The target is the UPF0102 protein DCP12_04020 from Hyphomicrobiales: MKNPKNKQKPDTQNTSKQNKVRRQQAFKQGRRAEAYARWVLCAKGYRLLVRNFRHPLGEVDLILRRGRLLVFVEVKFRADSDASAYAVSPAQWRRISAGARGFVARHPYYAGHVWRFDLFVVAAMGRFQHKKNFWRP

The starting binder is a nanobody: EVQLVESGGGLVQPGGSLRLSCAASGRTSSILLRGWFRQAPGQEREFVALIAISSSSTDYSDSAKGRFTISRDNAKNTVYLQMNSLKPEDTGVYFCAALGGGPKFTTYWGQGTQVTVSS

A model of the two together, with the target as the first chain:
């Protein structure tokens, strides 16, 4: 399991105690965002296959199925869920797509499924957005 | 250790309205999400609406959008589903549900209330 992400790290506080609190808060927010995503997606009829899939070349937060649709979901926590949160970095795409290819290589049953790459964003105060087909090859 | 109790179901003519209530009791301070689901005879349970407790952010199924509204009353620990322009295909048992925020993220379910839309 990768550690909770901290996308913005201002280097304004230099105490070991404050760094520990910041890491604990990020971990709790990441677990909470994942729980939101799982609940919402399963409620909408997606079947969860794997959480936190790890592969040497990549990772996928949630892998789900709905019929012959195989969905690879990145879950993000953001203080603001506006358009700047949706920029696609090449490194992030590489990790997610490599993880997806690794998953299907290990589970050939899904080779004929249609793949979709989604983003699920949970903002402060529990607002959330599910962006379908966010990453396109 | 969260209990959910639905009420407000009944028989209504097409085009009519109903308001369902879901009262929560027990350790409710940790609840993250609440929602409504329904199950018609011979069908699987399906999603209708949800609300995030801390933000009041909502989401709806395609069949519910524009006709149903989920809302809440924090003082009463109660979530509502206002159902307008009801159709026979809305007939079923309506369940409320809640996502707990404890270490296991347990889902709690009510026992259901019958809604019948009869022509």
């Amino acid at each position: 399991m990768k550690n909770p992400k901290n996308k913005q790290k201002p280097d304004t506080q230099n105490t070991s105690k404050q760094n520990k609190v910041r890491r604990q808060q990020a971990f709790k927010q990441g677990r909470r965002a994942e729980a939101y995503a799982r609940w919402v997606l399963c409620a909408k009829g997606y079947r969860l296959l794997v959480r936190n899939f790890r592969h040497p070349l990549g990772e996928v937060d949630l892998i789900l199925r709905r019929g012959r649709l195989l969905v690879f979901v990145e879950v993000k926590f953001r203080a603001d869920s506006d358009a700047s949160a949706y920029a696609v970095s090449p490194a992030q795409w590489r990790r997610i797509s490599a993880g997806a290819r690794g998953f299907v290589a290990r589970h050939p049953y899904y080779a004929g499924h249609v793949w979709r790459f989604d983003l699920f964003v949970v903002a402060a105060m529990g607002r959330f957005q599910h962006k379908k087909n966010f990453w396109r090859p | 250790e969260v209990q959910l109790v639905e009420s407000g179901g009944g028989l209504v003519q097409p085009g009519g309205s109903l308001r369902l209530s879901c009262a929560a009791s027990g350790r409710t301070s940790s609840i993250l999400l609440r929602g409504w689901f329904r199950q018609a005879p011979g069908q699987e349970r399906e999603f209708v609406a949800l609300i995030a407790i801390s933000s009041s952010s909502t989401d709806y199924s395609d069949s519910a959008k524009g006709r149903f509204t989920i809302s809440r009353d924090n003082a009463k620990n109660t979530v509502y589903l206002q159902m307008n322009s009801l159709k026979p295909e809305d007939t079923g048992v309506y369940f409320c549900a809640a996502l707990g925020g404890g270490p296991k993220f347990t889902t709690y379910w009510g026992q259901g209330t019958q809604v019948t839309v009869s022509s």

The site spans a target helix bearing Y36, W39, V40, A43 and K44, and the stretch from M125 to K132. Residues are numbered sequentially along each chain, not by an antibody scheme. All structures and binding effects here are computed, and none has been measured. Each mutant is compared with the parent sequence, the best binder so far.

## Mutant 1

Problem: Binder L32, in CDR1, rests against target R32 and Y36. What does L32→F do?

Solution: Predicted affinity is much lower, and no reliable pose emerges. The ring may be too bulky here. The parent sequence stays.

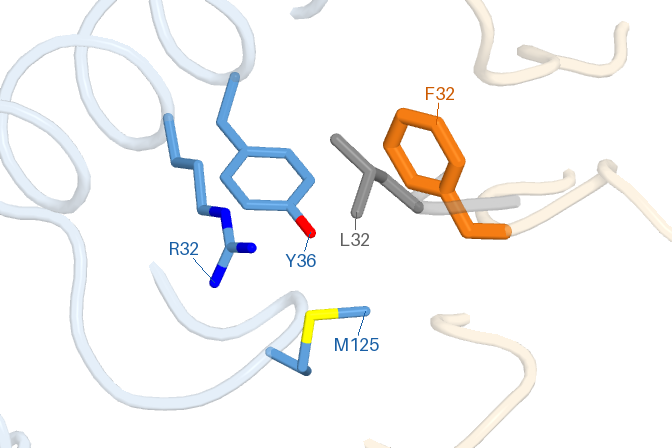
L32→F beside target R32, Y36 and M125, with the old side chain gray, the new one orange and the target blue. Only one of the repeated predictions is pictured each time, with dashes for its possible hydrogen bonds; the text follows the consensus of the predictions, so the two can differ.

## Mutant 2

Problem: Binder L33 contacts target Y36 and W39, while A52 in CDR2 grazes target Y36, G126 and F128. How does L33→F/A52→L fare?

Solution: It comes out far behind in the prediction, without a dependable pose. Both side chains grow, so either could crowd the interface.

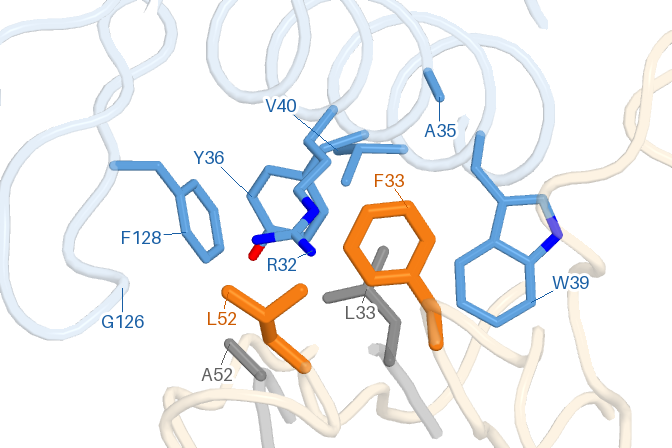
L33→F/A52→L among target residues including Y36, W39 and F128.

## Mutant 3

Problem: Binder S57 in CDR2 touches target R127, and F105 in CDR3 lies against target R31 and A35. What follows from S57→G/F105→L?

Solution: Predicted binding is greatly reduced, and the binder's placement is uncertain. Glycine may loosen CDR2, but the two changes cannot be separated.

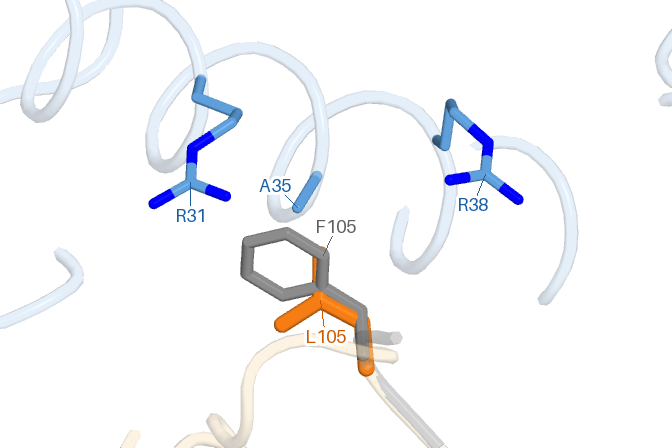
F105→L near target R31, A35 and R38.

## Mutant 4

Problem: Binder L99, in CDR3, sits against target A35 and W39. What is the effect of L99→F?

Solution: Predicted affinity is higher, and this becomes the parent sequence. The pose shifts, bringing F99 and binder L50 onto target A43. Binder L32 trades target R32 and Y36 for W39, while L33 leaves Y36 and gains V40. The ring probably favors this position farther along the helix, where alanine's small side chain lets larger groups approach.

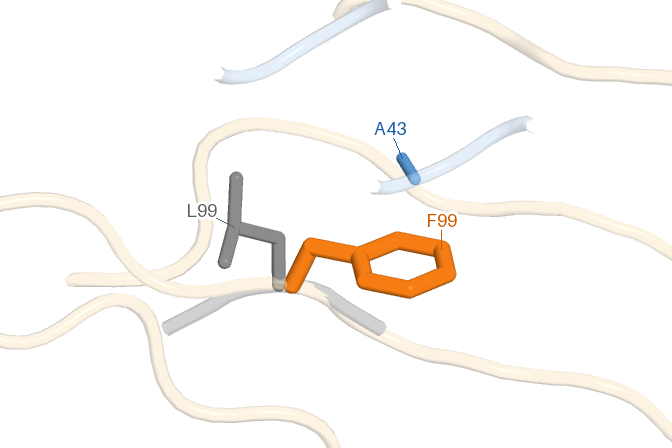
L99→F at target A43, with the old binder overlaid on the new pose.

## Mutant 5

Problem: Binder S57 now contacts target F128 and hydrogen-bonds to its backbone, while F105 covers target W39, C42 and A43. How does S57→T/F105→L compare?

Solution: It comes out ahead in the prediction, and both changes carry forward. T57 still touches F128, without the hydrogen bond, and L105 keeps all three partners, though binder A52 loses contact with F128. Threonine's methyl may suit the aromatic ring, or leucine may fit the helix better. F105→L also appeared in mutant 3, but with another partner change and starting pose.

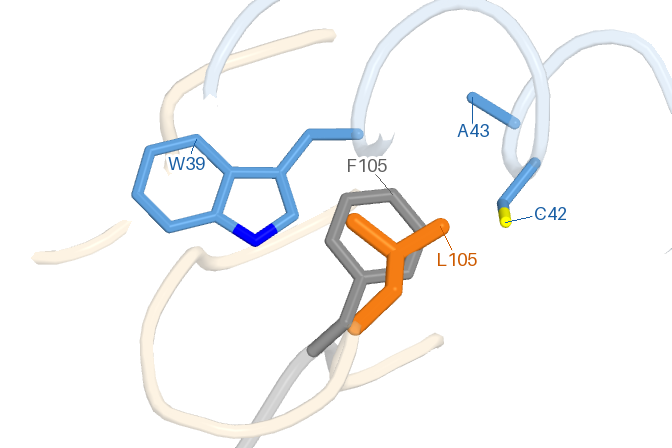
F105→L against target W39, C42 and A43.

## Mutant 6

Problem: Binder S55 in CDR2 hydrogen-bonds to the backbone of target G126 and touches G126 and R127. Binder F99 rests on target A43. What does S55→R/F99→D do?

Solution: Predicted binding is reduced, so the parent sequence stands. In a different pose, R55 lies against target R47, another positive charge, and D99 meets the nonpolar A43. Either mismatch could contribute, as could the lost hydrogen bond.

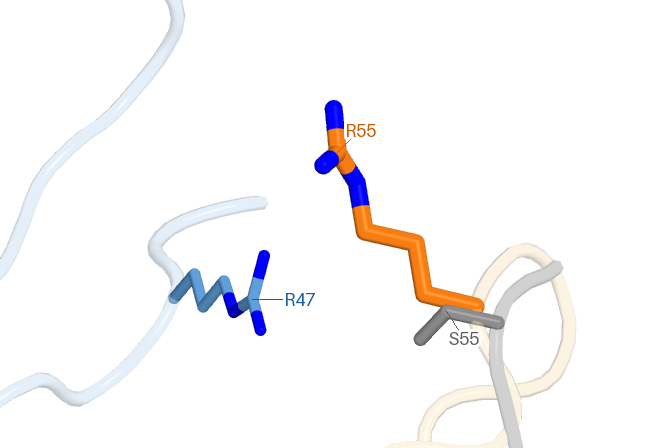
S55→R near target R47, with the old binder overlaid on the new pose.

## Mutant 7

Problem: Binder L32 touches target W39. Binder D59, in CDR2, forms a salt bridge with target K44 and contacts F128. What happens with L32→I/D59→L?

Solution: Predicted binding is essentially unchanged, and the mutant is not kept. The pose shifts: I32 meets target R32, A35 and Y36, L59 lies along K44, and S55 loses its hydrogen bond to G126. New nonpolar packing may offset the missing polar bonds.

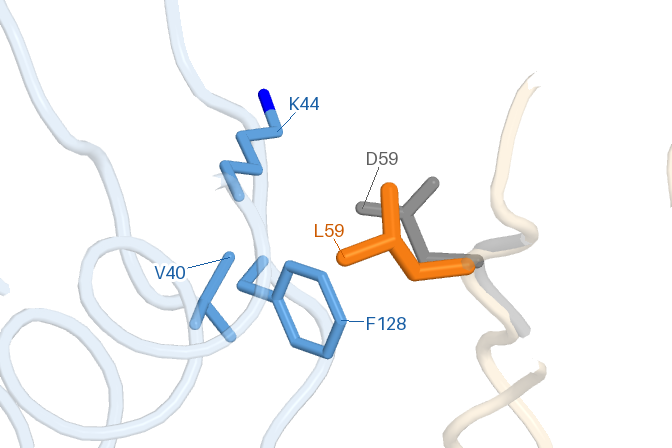
D59→L near target V40, K44 and F128, with the old binder overlaid on the new pose.

## Mutant 8

Problem: Neither binder I53 in CDR2 nor T107 in CDR3 has a lasting contact with the target. How does I53→L/T107→R fare?

Solution: Predicted affinity is higher, and both changes join the parent sequence. L53 still has no stable partner, and R107 only brushes target C42. These contacts do not explain the gain, and neither change can be credited alone.

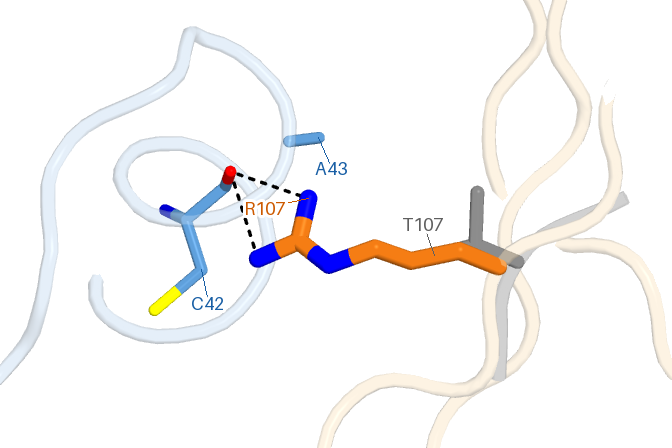
T107→R near target C42 and A43.

## Mutant 9

Problem: Binder A52 makes only glancing contact with target Y36, G126 and F128. What does A52→Y do?

Solution: The mutant falls far behind in the prediction, even though Y52 packs against Y36 and F128. The contacts give no clear cause, although the ring may be hard to fit between helix and strand.

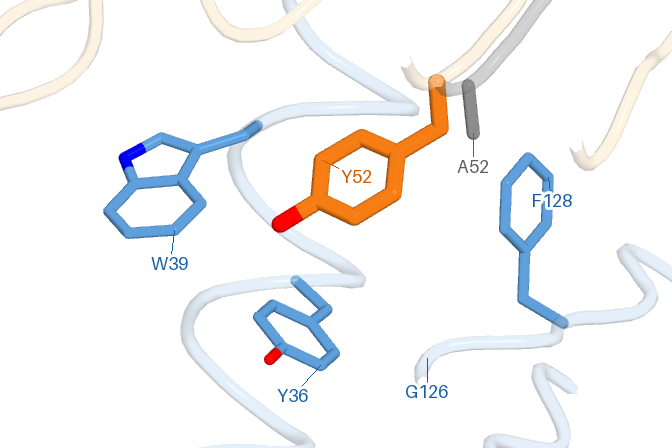
A52→Y among target Y36, W39, G126 and F128.

## Mutant 10

Problem: Binder F99 lies against target A43. What is the effect of F99→L in the present parent sequence?

Solution: Predicted affinity is much lower. L99 touches target W39 instead, binder L50 and L105 both lose A43, and the backbone of binder G102 loses its hydrogen bond to W39. Together with mutant 4, this suggests that the ring holds several neighbors in place.

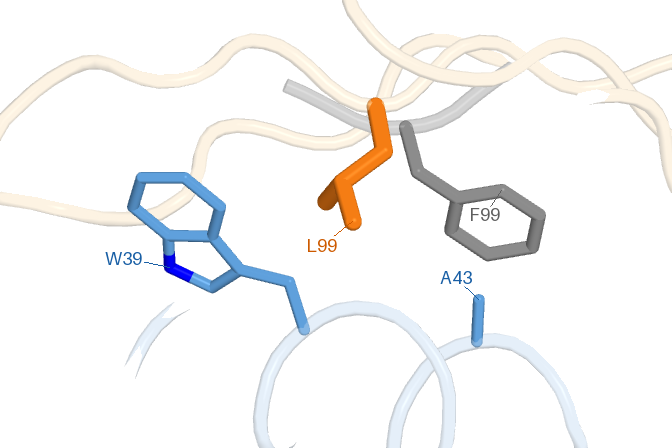
F99→L near target W39 and A43.

## Mutant 11

Problem: Binder T57 rests on target F128. How does T57→I compare?

Solution: Predicted binding is sharply reduced. I57 touches target R127 as well as F128, while binder L50 slips from target A43 to K44. The larger, wholly nonpolar side chain may push CDR2 out of position.

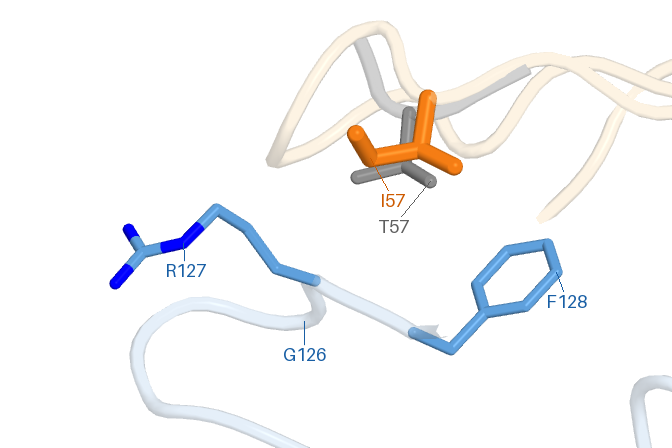
T57→I beside target G126, R127 and F128.

## Mutant 12

Problem: Binder D59 contacts target F128 and pairs its charge with K44. What follows from D59→W?

Solution: Predicted affinity is far lower, and no trustworthy pose is found. Tryptophan cannot form the salt bridge, but neither could leucine in mutant 7, so its bulk probably matters too.

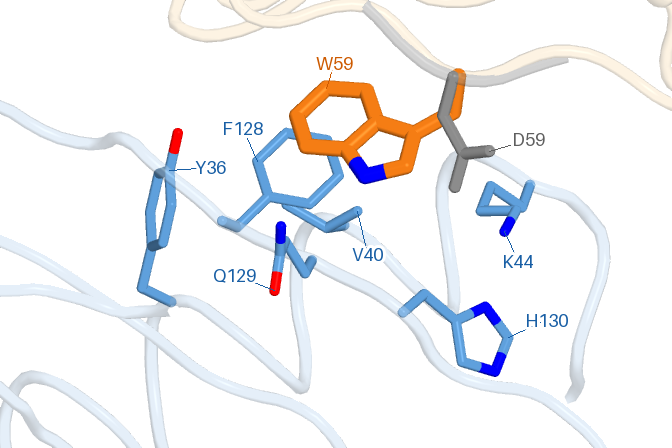
D59→W overlaid on the earlier design's pose, near target residues including K44, F128 and H130.

## Mutant 13

Problem: Binder A52 skims target Y36, G126 and F128, while S55 touches target G126 and R127 and hydrogen-bonds to the G126 backbone. What does A52→S/S55→R do?

Solution: It comes out far behind in the prediction. S52 only grazes G126, and R55 finds no stable partner. Binder L50 moves from target A43 to K44, and G102 loses its bond to W39. Removing the S55 hydroxyl may unseat CDR2, though A52→S could share the cost.

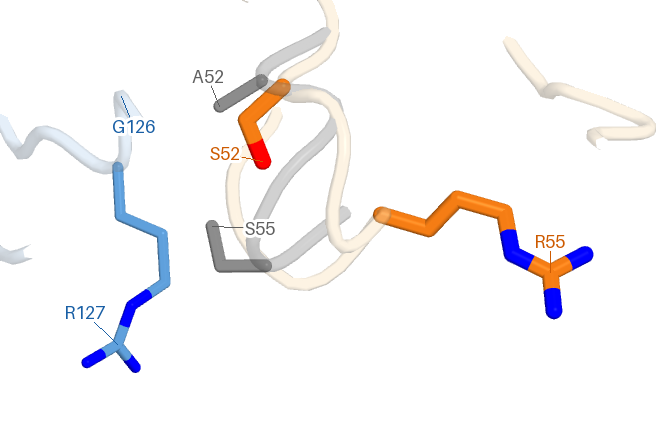
A52→S/S55→R near target G126 and R127, with the old binder overlaid on the new pose.

## Mutant 14

Problem: Binder D59 lies against target K44 and F128, with a salt bridge to the lysine. How does D59→S fare?

Solution: Predicted binding is reduced, though less than with tryptophan. S59 hydrogen-bonds to K44 and still touches F128, while binder S55 loses its packing against target G126. A neutral hydroxyl probably replaces the charge pair only in part.

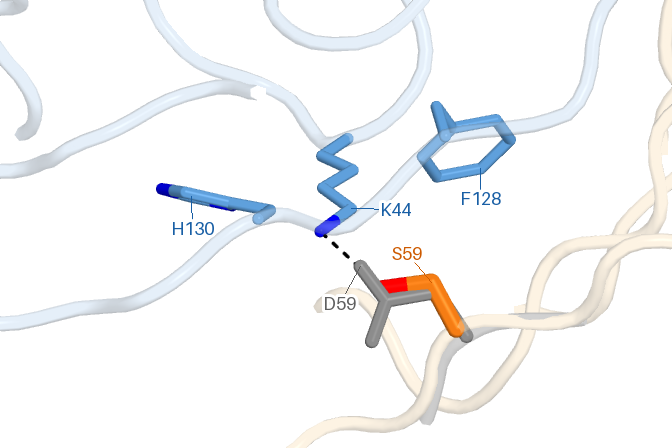
D59→S beside target K44, F128 and H130.

## Mutant 15

Problem: Binder L50, in CDR2, contacts target A43. What happens with L50→Y?

Solution: Predicted affinity is much lower, and the complex has no convincing pose. A rigid ring with a polar tip may not fit where leucine meets the helix.

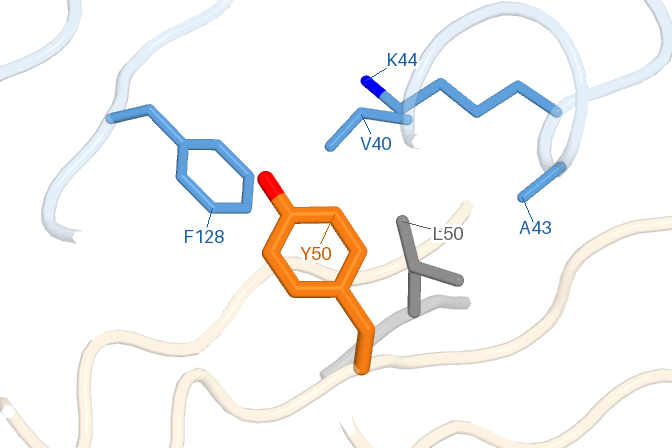
L50→Y near target V40, A43, K44 and F128.

## Mutant 16

Problem: Binder S55 hydrogen-bonds to target G126 and touches R127, while G101 in CDR3 just brushes target W39. What is the effect of S55→G/G101→D?

Solution: Predicted binding is greatly reduced. G55 only grazes R127, and D101 lies against W39. Binder L50 and L105 lose target A43, and G102 loses its bond to W39. The missing hydroxyl, the new charge beside tryptophan, or both may be responsible.

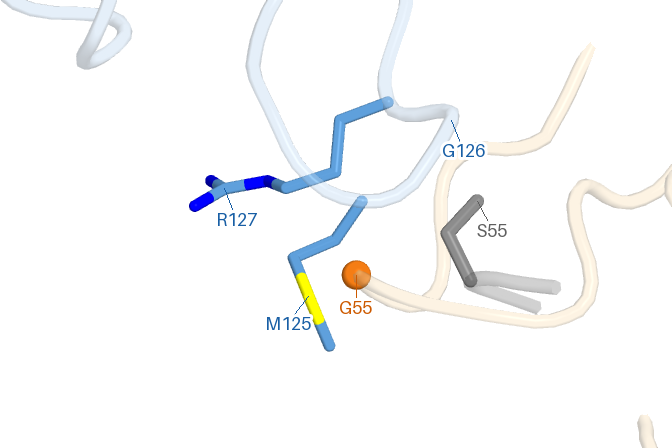
S55→G near target M125, G126 and R127.

## What the target wants

The best design is mutant 8, carrying I53→L/S57→T/L99→F/F105→L/T107→R. It has a confidently modeled interface and comes out far ahead of the starting binder in the prediction.

Its sequence is: EVQLVESGGGLVQPGGSLRLSCAASGRTSSILLRGWFRQAPGQEREFVALIALSSSTTDYSDSAKGRFTISRDNAKNTVYLQMNSLKPEDTGVYFCAAFGGGPKLTRYWGQGTQVTVSS

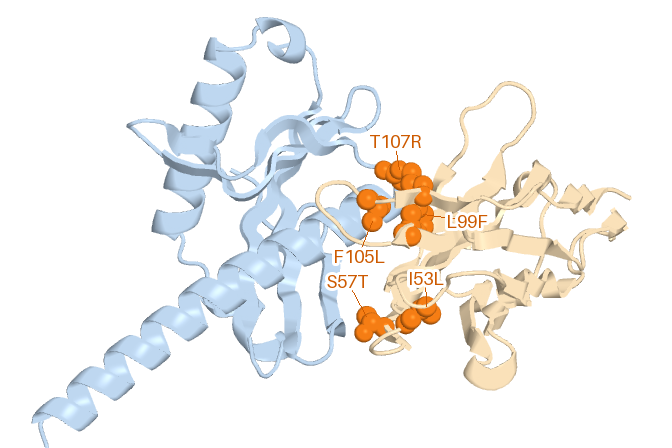
The final complex, with the target pale blue, the binder pale orange and side chains that differ from the start as orange spheres.

On the target helix, the predictions favor nonpolar cover for W39, V40, C42 and A43. Phenylalanine at binder position 99 has the clearest support, joined by leucines at 32, 33, 50 and 105 and a backbone hydrogen bond from G102 to target W39. Target K44 is met by binder F37, F47 and an aspartate at 59, which is preferred to serine or tryptophan.

Along the target's M125 to K132 stretch, the predictions favor small polar side chains. Binder S54 and S55 bond to the backbone of target M125 and G126, and T57 rests on target F128. Binder D62 adds a salt bridge to target K132, although neither position 54 nor 62 was varied.

The predictions disfavor tyrosine at binder positions 50 and 52, isoleucine at 57 and, in the starting pose, phenylalanine at 32. Every mutant replacing S55 also falls behind, though always with a second change. An added contact is a poor bargain in these models when it costs the packing around target A43.